# Nanobody replacements against a bacterial histidinol-phosphatase

The target is a bacterial histidinol-phosphatase, an enzyme of histidine biosynthesis.

Target sequence: MTDPTTETGETWLQERARVAEEIIRDAGAVALGYFDRLAELTVRSKGVQDVVSEADVAVEHLVKERLAQAFPHDAFLGEETGHADFPGSEGIWVVDPIDGTQPFVSGLRTWCVSVAYVRDGATVLGLVLNPAAGELFVGATDRPATLNGTEIHPSPATSVSEGLTFLGCSSRVGPEDVVPVLDRLMRAHGMFVRNGSGALGLCDVACGRLVGYVEPHINAWDCLGAVAVLEAAGARVSDYLTPETLLAGNKIIAATPAAYDELVSILG

Starting nanobody: QVQLVESGGGLVQPRGSLRLSCAASGFTIRNGLVSWYRQAPGKEREMVSTILVVVGFTNYSDSVKGRFTISRDNAKNTVYLHMNSLKPEDTAVYYCNAFDDHGNPWGQGTQVTVSS

Predicted complex (target, then binder):
């Protein structure tokens, strides 16, 4: 079903992409302000290797409030606020206010704001902003993927042996879920990287910096923004999204098209 | 008290149709997942269909795709399973399950029997 166009003649997707870009840039500026003042930051533990700061809370509240004002009939799912008031049934925004909170609080630059829009069972729009690097990735079903406005495509590599593969992991999985994946990757003559931000790692596949990405379990808000970018760039991505996995997470595999099946075997 | 009540089961001929209802009381299902499961005699309980109620995002098992439709009516706090083209292998007790911040209740089940 198509929505009516706005007064400017935009489709519902065009309007959402434009407004989300304004919002993510403002959110990124707020996050960067906290990052520049890390010594003053309040940080709390949510569990082993799992932290949250006042930056995460402030950014999520900004994004949630701005989206609610612009799109009062959309729902919201954010990492820190959890369940939001859901007035409507058009679609759902899936937001990680700071993907890579550990890198963030440690003063590393590999973190981002991730915003995705899910509608009709698909991730139709994604924005991933790394404010410290000045890099905005955008993907949507109605346009090619871009990095800072320049069209991007995955690597031409045909095997994991021709570049780097991001090996994602979190405190939600143990060594028995990760070490065999690393073993298979290295036996296939691949080499791994892990910088602490899933969304950025996935976007690096989309723009050809990495050959692939594998993770045994990742939450939707850590990856869906990048999933939209990957798909718009022409990368292959595993079937991540169901109603169940939107809330509970899922494994993810993303790769250049020619290396994808190899990564499926590597994840197991 | 949090409760799910299924209704609409019964005996039906092959290729027939039924509509199951799952009505919630004591909580609002709008922000949660609602699923239909079924259990045939001697088999494990299996997922049939799931809906994220707020936005109507659905999933179906392969065995029912194209034949069954899950839907919601937020005003009635109810989820439906419309079953078409029923087969004898659809014979089972059908259970409704909800999951959100308020808990994970199950209904008592409703019997669907497809005769041969």
């Amino acid at each position: 079903m198509t929505d009516p166009t706005t007064e400017t003649g935009e489709t519902w997707l065009q309007e959402r992409a434009r407004v989300a870009e304004e919002i993510i840039r403002d959110a990124g500026a707020v996050a960067l302000g906290y990052f520049d003042r890390l010594a003053e930051l309040t940080v709390r533990s949510k569990g082993v290797q799992d932290v949250v700061s006042e930056a995460d809370v402030a950014v999520e509240h900004l994004v949630k409030e701005r989206l609610a004002q612009a799109f009062p009939h959309d729902a919201f799912l954010g990492e820190e606020t959890g369940h939001a008031d859901f007035p409507g049934s058009e679609g759902i925004w899936v937001v990680d206010p700071i993907d890579g909170t550990q890198p963030f609080v440690s003063g590393l630059r590999t973190w981002c704001v991730s915003v995705a829009y899910v509608r009709d069972g698909a991730t139709v729009l994604g924005l991933v902003l790394n404010p410290a690097a000045g890099e905005l990735f955008v993907g949507a079903t109605d346009r090619p993927a871009t990095l800072n406005g320049t069209e991007i495509h995955p690597s031409p590599a045909t095997s994991v042996s021709e570049g780097l593969t991001f090996l994602g992991c979190s405190s939600r999985v143990g060594p028995e879920d990760v070490v065999p994946v690393l073993d298979r990757l290295m036996r296939a003559h691949g080499m791994f990287v892990r910088n602490g931000s899933g969304a950025l790692g996935l976007c690096d596949v989309a723009c050809g910096r990495l050959v692939g990405y594998v993770e045994p379990h990742i939450n939707a808000w850590d990856c869906l923004g990048a999933v939209a970018v990957l798909e718009a760039a022409g990368a292959r991505v595993s079937d991540y999204l169901t109603p169940e996995t939107l809330l509970a997470g899922n494994k993810i595999i993303a790769a250049t098209p020619a290396a994808y099946d190899e990564l499926v075997s590597i994840l197991g | 008290q949090v409760q799910l009540v299924e209704s609409g089961g019964g005996l039906v001929q092959p290729r027939g149709s039924l509509r199951l209802s799952c009505a919630a009381s004591g909580f609002t299902i709008r922000n949660g997942l609602v699923s239909w499961y079924r259990q045939a005699p001697g088999k494990e309980r299996e997922m049939v269909s799931t809906i994220l109620v707020v936005v109507g995002f659905t999933n179906y098992s392969d065995s029912v795709k194209g034949r069954f439709t899950i839907s919601r009516d937020n005003a009635k706090n109810t989820v439906y399973l419309h079953m078409n083209s029923l087969k004898p292998e659809d014979t089972a007790v059908y259970y409704c399950n909800a999951f959100d911040d308020h808990g994970n209740p199950w209904g008592q089940g409703t019997q669907v029997t497809v005769s041969s």

The site on the target combines a loop spanning H83 to G91, strand residues A75 and I92, loop residues G121, L241 and T242, and helical residues P243, E244, L246 and L247. Both chains are numbered sequentially, without an antibody numbering scheme. All complexes are modeled, and every binding outcome is a prediction rather than a measurement.

## Round 1: G32A and V55I

G32A with V55I gives a gain in predicted affinity over the starting design. Position 32, in CDR1, has no steady target contact as glycine or alanine. In CDR2, I55 packs against target G91 and I92 as valine does, and its extra carbon may fill that space better, although either replacement could be responsible. Binder L33 loses its contact with target L247, and binder T50 its hydrogen bond to E244. Both replacements are carried forward.

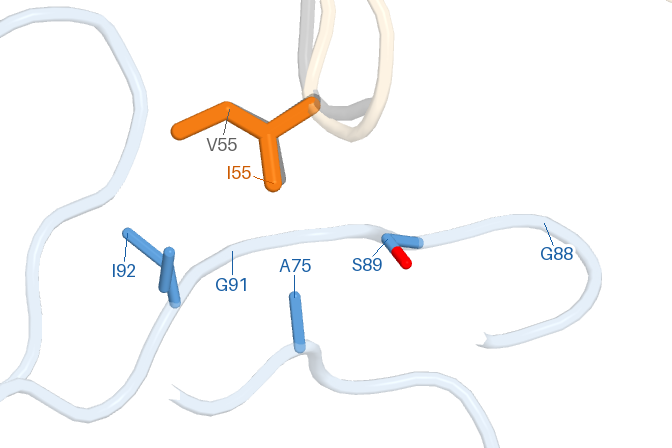
V55I near target G91 and I92, with the old side chain gray, the new one orange and target residues blue. These views use one predicted model apiece and draw its polar contacts as dashes; the discussion ignores those that don't recur across predictions.

## Round 2: L33I and F57L

With L33I and F57L included, the binder is predicted to fall far below the running best. Binder L33 in CDR1 rests on target P243 and E244, while F57 in CDR2 covers G121, L241, T242 and P243. The variant has no reliable pose, so its contacts are unknown. Both replacements stay hydrophobic, suggesting that shape matters: isoleucine branches closer to the backbone, and leucine lacks the broad, flat ring.

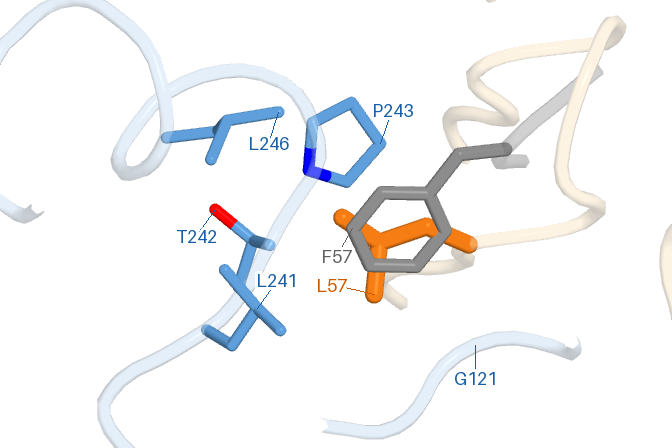
F57L beside target G121, L241, T242 and P243.

## Round 3: L52T and N59I

Under L52T and N59I, both in CDR2, predicted binding is severely impaired. Binder L52 only grazes target P243, L246 and L247, and N59 lies against P243. The variant cannot be placed with confidence. Threonine may suit the nonpolar surroundings poorly, or the branched isoleucine may fit badly against the proline.

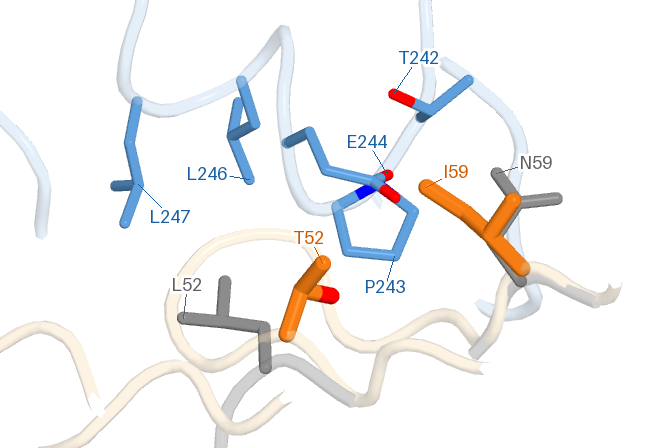
N59I and L52T overlaid on the earlier design's pose, near target P243, L246 and L247.

## Round 4: R30H and L52T

Following R30H and L52T, predicted binding is greatly reduced, and no dependable pose emerges. In the running best, CDR1 residue R30 forms a salt bridge with target D85 and a hydrogen bond to the F86 backbone. Histidine is shorter and mostly neutral, so is unlikely to reproduce these. However, L52T is shared with round 3 and could account for both losses.

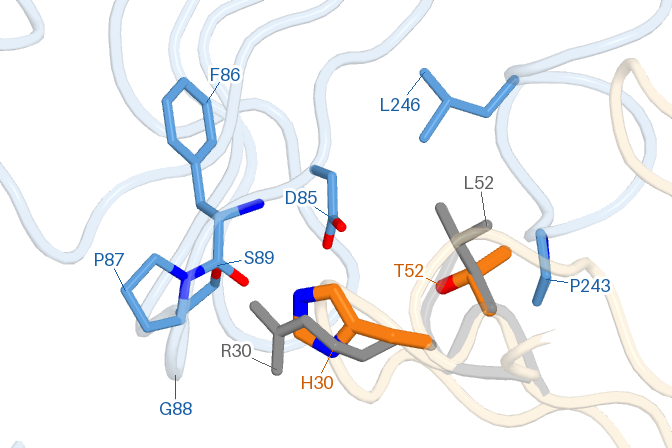
L52T and R30H overlaid on the earlier design's pose, with target D85, F86, P243 and L246.

## Round 5: L52F and F57L

Carrying L52F and F57L, the binder is expected to bind far worse than the running best. The pair moves an aromatic ring from binder position 57, where it covers target G121 and L241 to P243, to position 52, which makes only glancing contact. The resulting placement is uncertain. The new ring may crowd the target helix, or may simply fail to compensate for the old one.

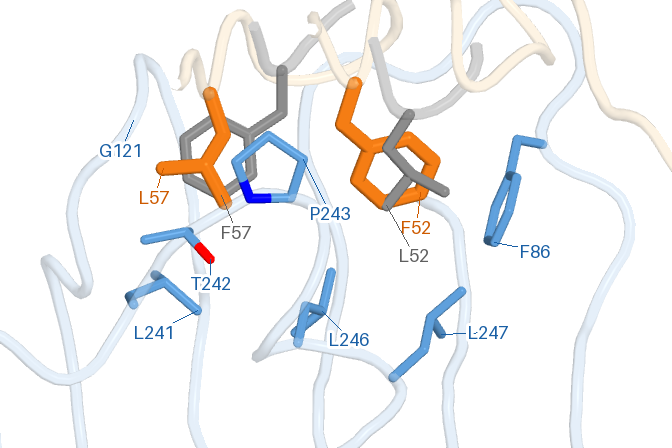
F57L and L52F with target G121, L241, P243, L246 and L247.

## Round 6: L33I and N59S

L33I with N59S yields a binder predicted to grip the target far less firmly than the running best. Binder L33 and N59 both touch target P243, and the variant finds no convincing pose. Reshaping one side chain while shortening the other may loosen the packing around this proline.

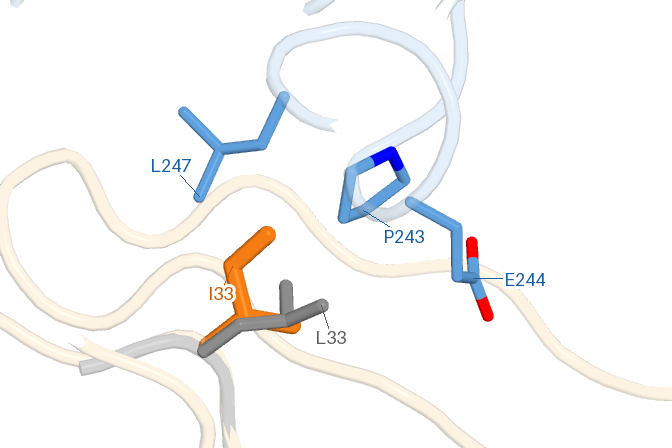
L33I next to target P243, E244 and L247.

## Round 7: V54A, I55T and F99H

V54A, I55T and F99H together give a large loss in predicted affinity. Binder V54 in CDR2 packs against target A75, and I55 against G91 and I92, whereas F99 in CDR3 has no steady contact. The variant's position is unresolved. Alanine and threonine both offer less nonpolar surface to the target strands, a plausible cause, though an indirect effect of F99H remains possible.

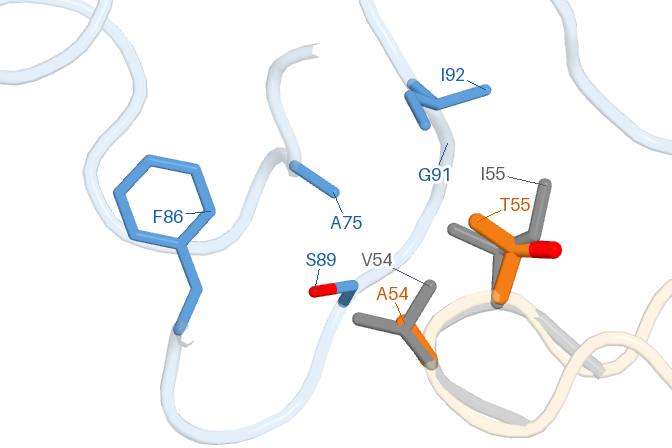
I55T and V54A overlaid on the earlier design's pose, near target A75, G91 and I92.

## Round 8: R30S, F99K and G103L

With R30S, F99K and G103L included, the binder is predicted to outbind the running best. Binder position 30 gives up the salt bridge with target D85 and the hydrogen bond to F86, and the serine sits against P87 instead. CDR3 positions 99 and 103 have no steady target contact before or after.

Elsewhere, binder T50 regains its hydrogen bond to target E244, V54 gains a backbone-to-backbone hydrogen bond with S89, and I55 now also packs against S89. The smaller serine may let the binder settle closer to the loop, but no replacement is tested alone. The salt bridge is evidently dispensable in this combination, and all three replacements are carried forward.

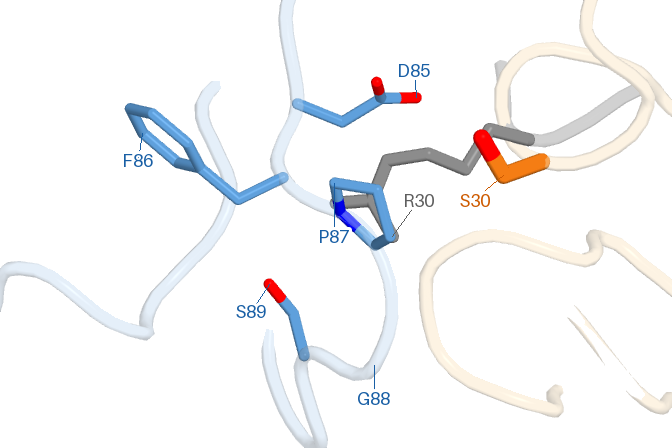
R30S beside target D85, F86 and P87.

## Round 9: F57L and N59F

Under F57L and N59F, predicted binding is heavily impaired. Binder F57 and N59 meet at target P243, and the variant has no trustworthy pose. Aromatic rings often stack well on proline, but a ring at 59 does not appear to substitute for one at 57. F57L again accompanies a large loss, now with a different partner.

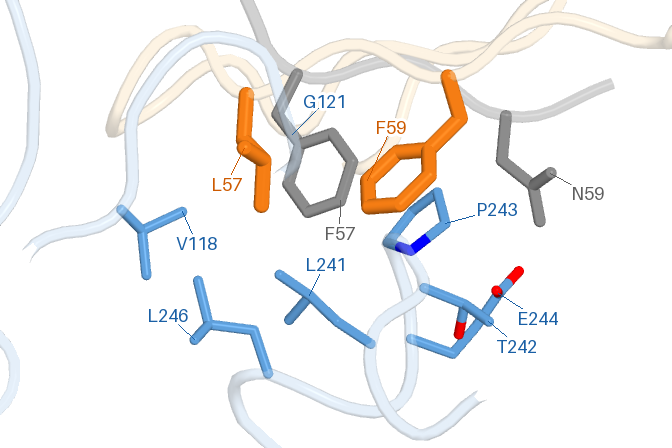
F57L and N59F near target G121, L241, T242 and P243.

## Round 10: L33Y, V54P and N59G

Following L33Y, V54P and N59G, predicted binding drops sharply, with no well-defined pose. In the running best, binder L33 touches target P243, E244 and L247, V54 packs against F86 and bonds to the S89 backbone, and N59 touches P243. Any of the replacements could be costly: tyrosine adds bulk, proline constrains the loop and has no backbone NH to donate, and glycine removes a contacting side chain.

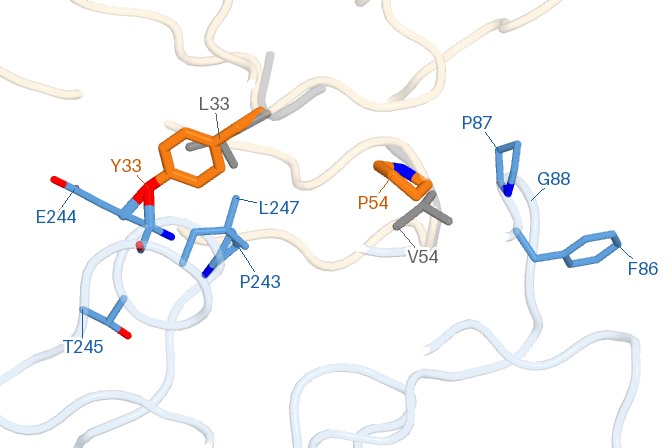
L33Y and V54P with target F86, P243, E244 and L247.

## Round 11: S30D and L52W

Carrying S30D and L52W, the binder is expected to bind much worse than the running best. Binder S30 rests on target P87, and L52 brushes P243, L246 and L247. The variant does not dock convincingly. Aspartate brings negative charge toward a loop that already holds D85, and tryptophan may be too large for the space beside the helix.

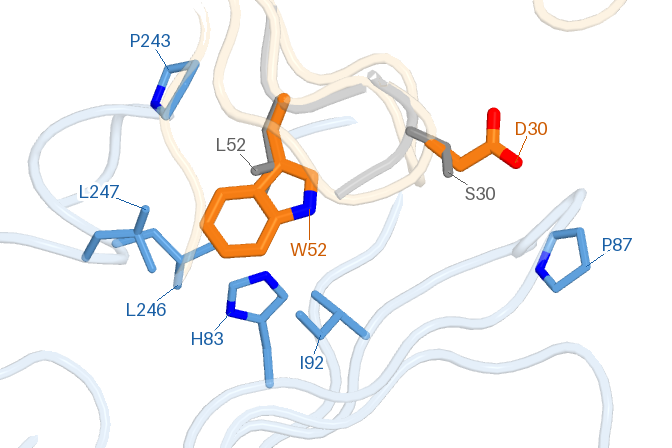
L52W and S30D with target P87, P243, L246 and L247.

## Round 12: N31R and I55T

N31R with I55T yields a binder predicted to hold the target far less firmly than the running best. Binder N31, in CDR1, hydrogen-bonds through its backbone to target H83, and I55 packs along S89 to I92. The variant's contacts cannot be established. Arginine could in principle keep a backbone bond, though its bulk may interfere. As in round 7, threonine may cover the patch at I92 too poorly.

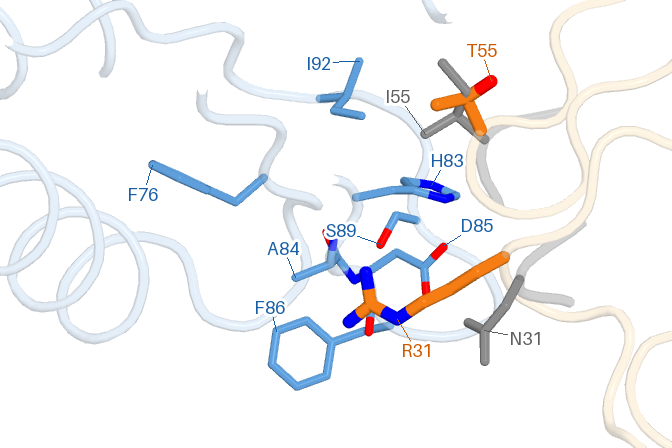
I55T and N31R overlaid on the earlier design's pose, near target H83, S89 and I92.

## Round 13: S30N, L33H and T58Y

S30N, L33H and T58Y give a steep loss in predicted affinity and leave the pose in doubt. Binder S30 touches target P87, L33 lies on the helix, and T58 in CDR2 only just reaches P243. A polar histidine may match P243 and L247 less well than leucine, but the added bulk at 30 or 58 could also contribute.

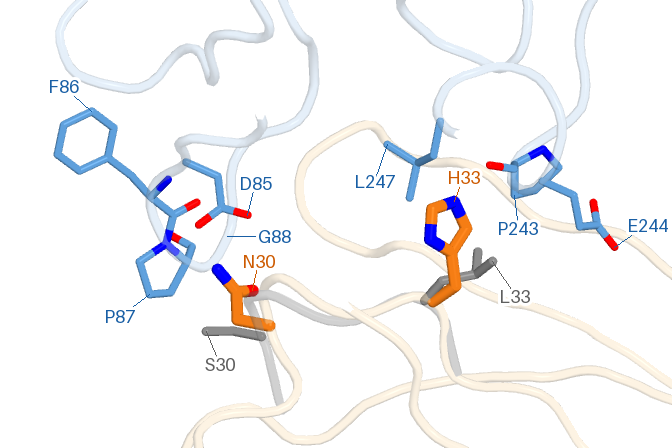
L33H and S30N overlaid on the earlier design's pose, with target P87, P243, E244 and L247.

## Round 14: S30N, T50D and L52W

With S30N, T50D and L52W included, the binder is predicted to underperform the running best by a wide margin, without a credible pose. Binder T50, in CDR2, packs against and hydrogen-bonds to target E244, so an aspartate here would probably be repelled. S30N, at target P87, and L52W, beside the helix, also appear in earlier losses, leaving the cause shared or uncertain.

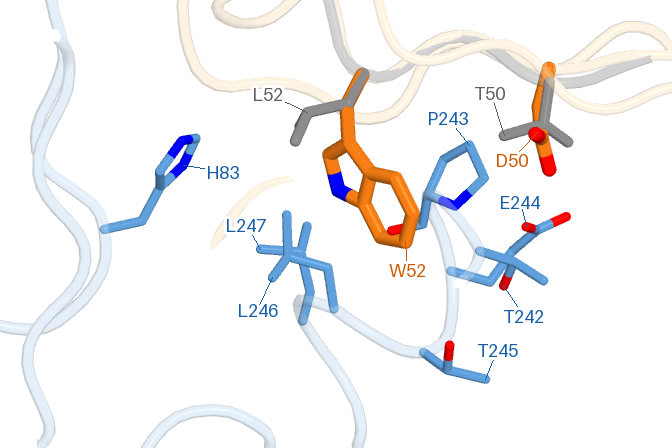
L52W and T50D overlaid on the earlier design's pose, near target P243, E244, L246 and L247.

## The resulting design

The overall best is the round 8 design, which carries R30S, G32A, V55I, F99K and G103L. It is predicted to bind far better than the start, and its modeled interface is moderately confident.

Final sequence: QVQLVESGGGLVQPRGSLRLSCAASGFTISNALVSWYRQAPGKEREMVSTILVVIGFTNYSDSVKGRFTISRDNAKNTVYLHMNSLKPEDTAVYYCNAKDDHLNPWGQGTQVTVSS

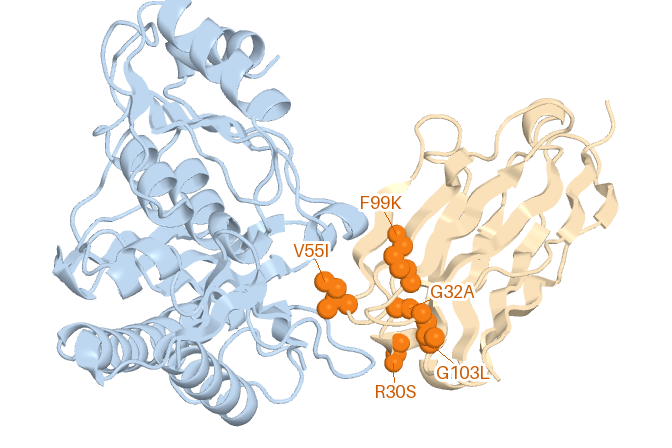
The final complex, with the target pale blue, the binder pale orange and side chains that differ from the start as orange spheres.

## What the target wants from a binder

The predictions favor an interface carried by CDR1 and CDR2, although every round combines replacements, so preferences at single positions are inferences. Around target P243, they favor leucine at binder position 33, an aromatic ring at 57 that also covers G121, L241 and T242, and asparagine at 59. Binder T50 supplies an uncharged hydrogen-bonding partner for target E244. Leucine also appears preferable at 52 despite its light contact, since variants with threonine, phenylalanine or tryptophan there all fare far worse.

Along the target loop, the predictions favor a small serine at binder position 30 against P87, backbone hydrogen bonds from N31 to target H83 and from V54 to target S89, and nonpolar packing by V54 on F86 and I55 on S89 to I92. Binder A32, K99 and L103 accompany the gains, but contacts do not explain their role.

The predictions argue against acidic side chains near target D85 or E244, and, on the binder, against losing the ring at 57, placing proline at 54, or making position 33 or 55 more polar.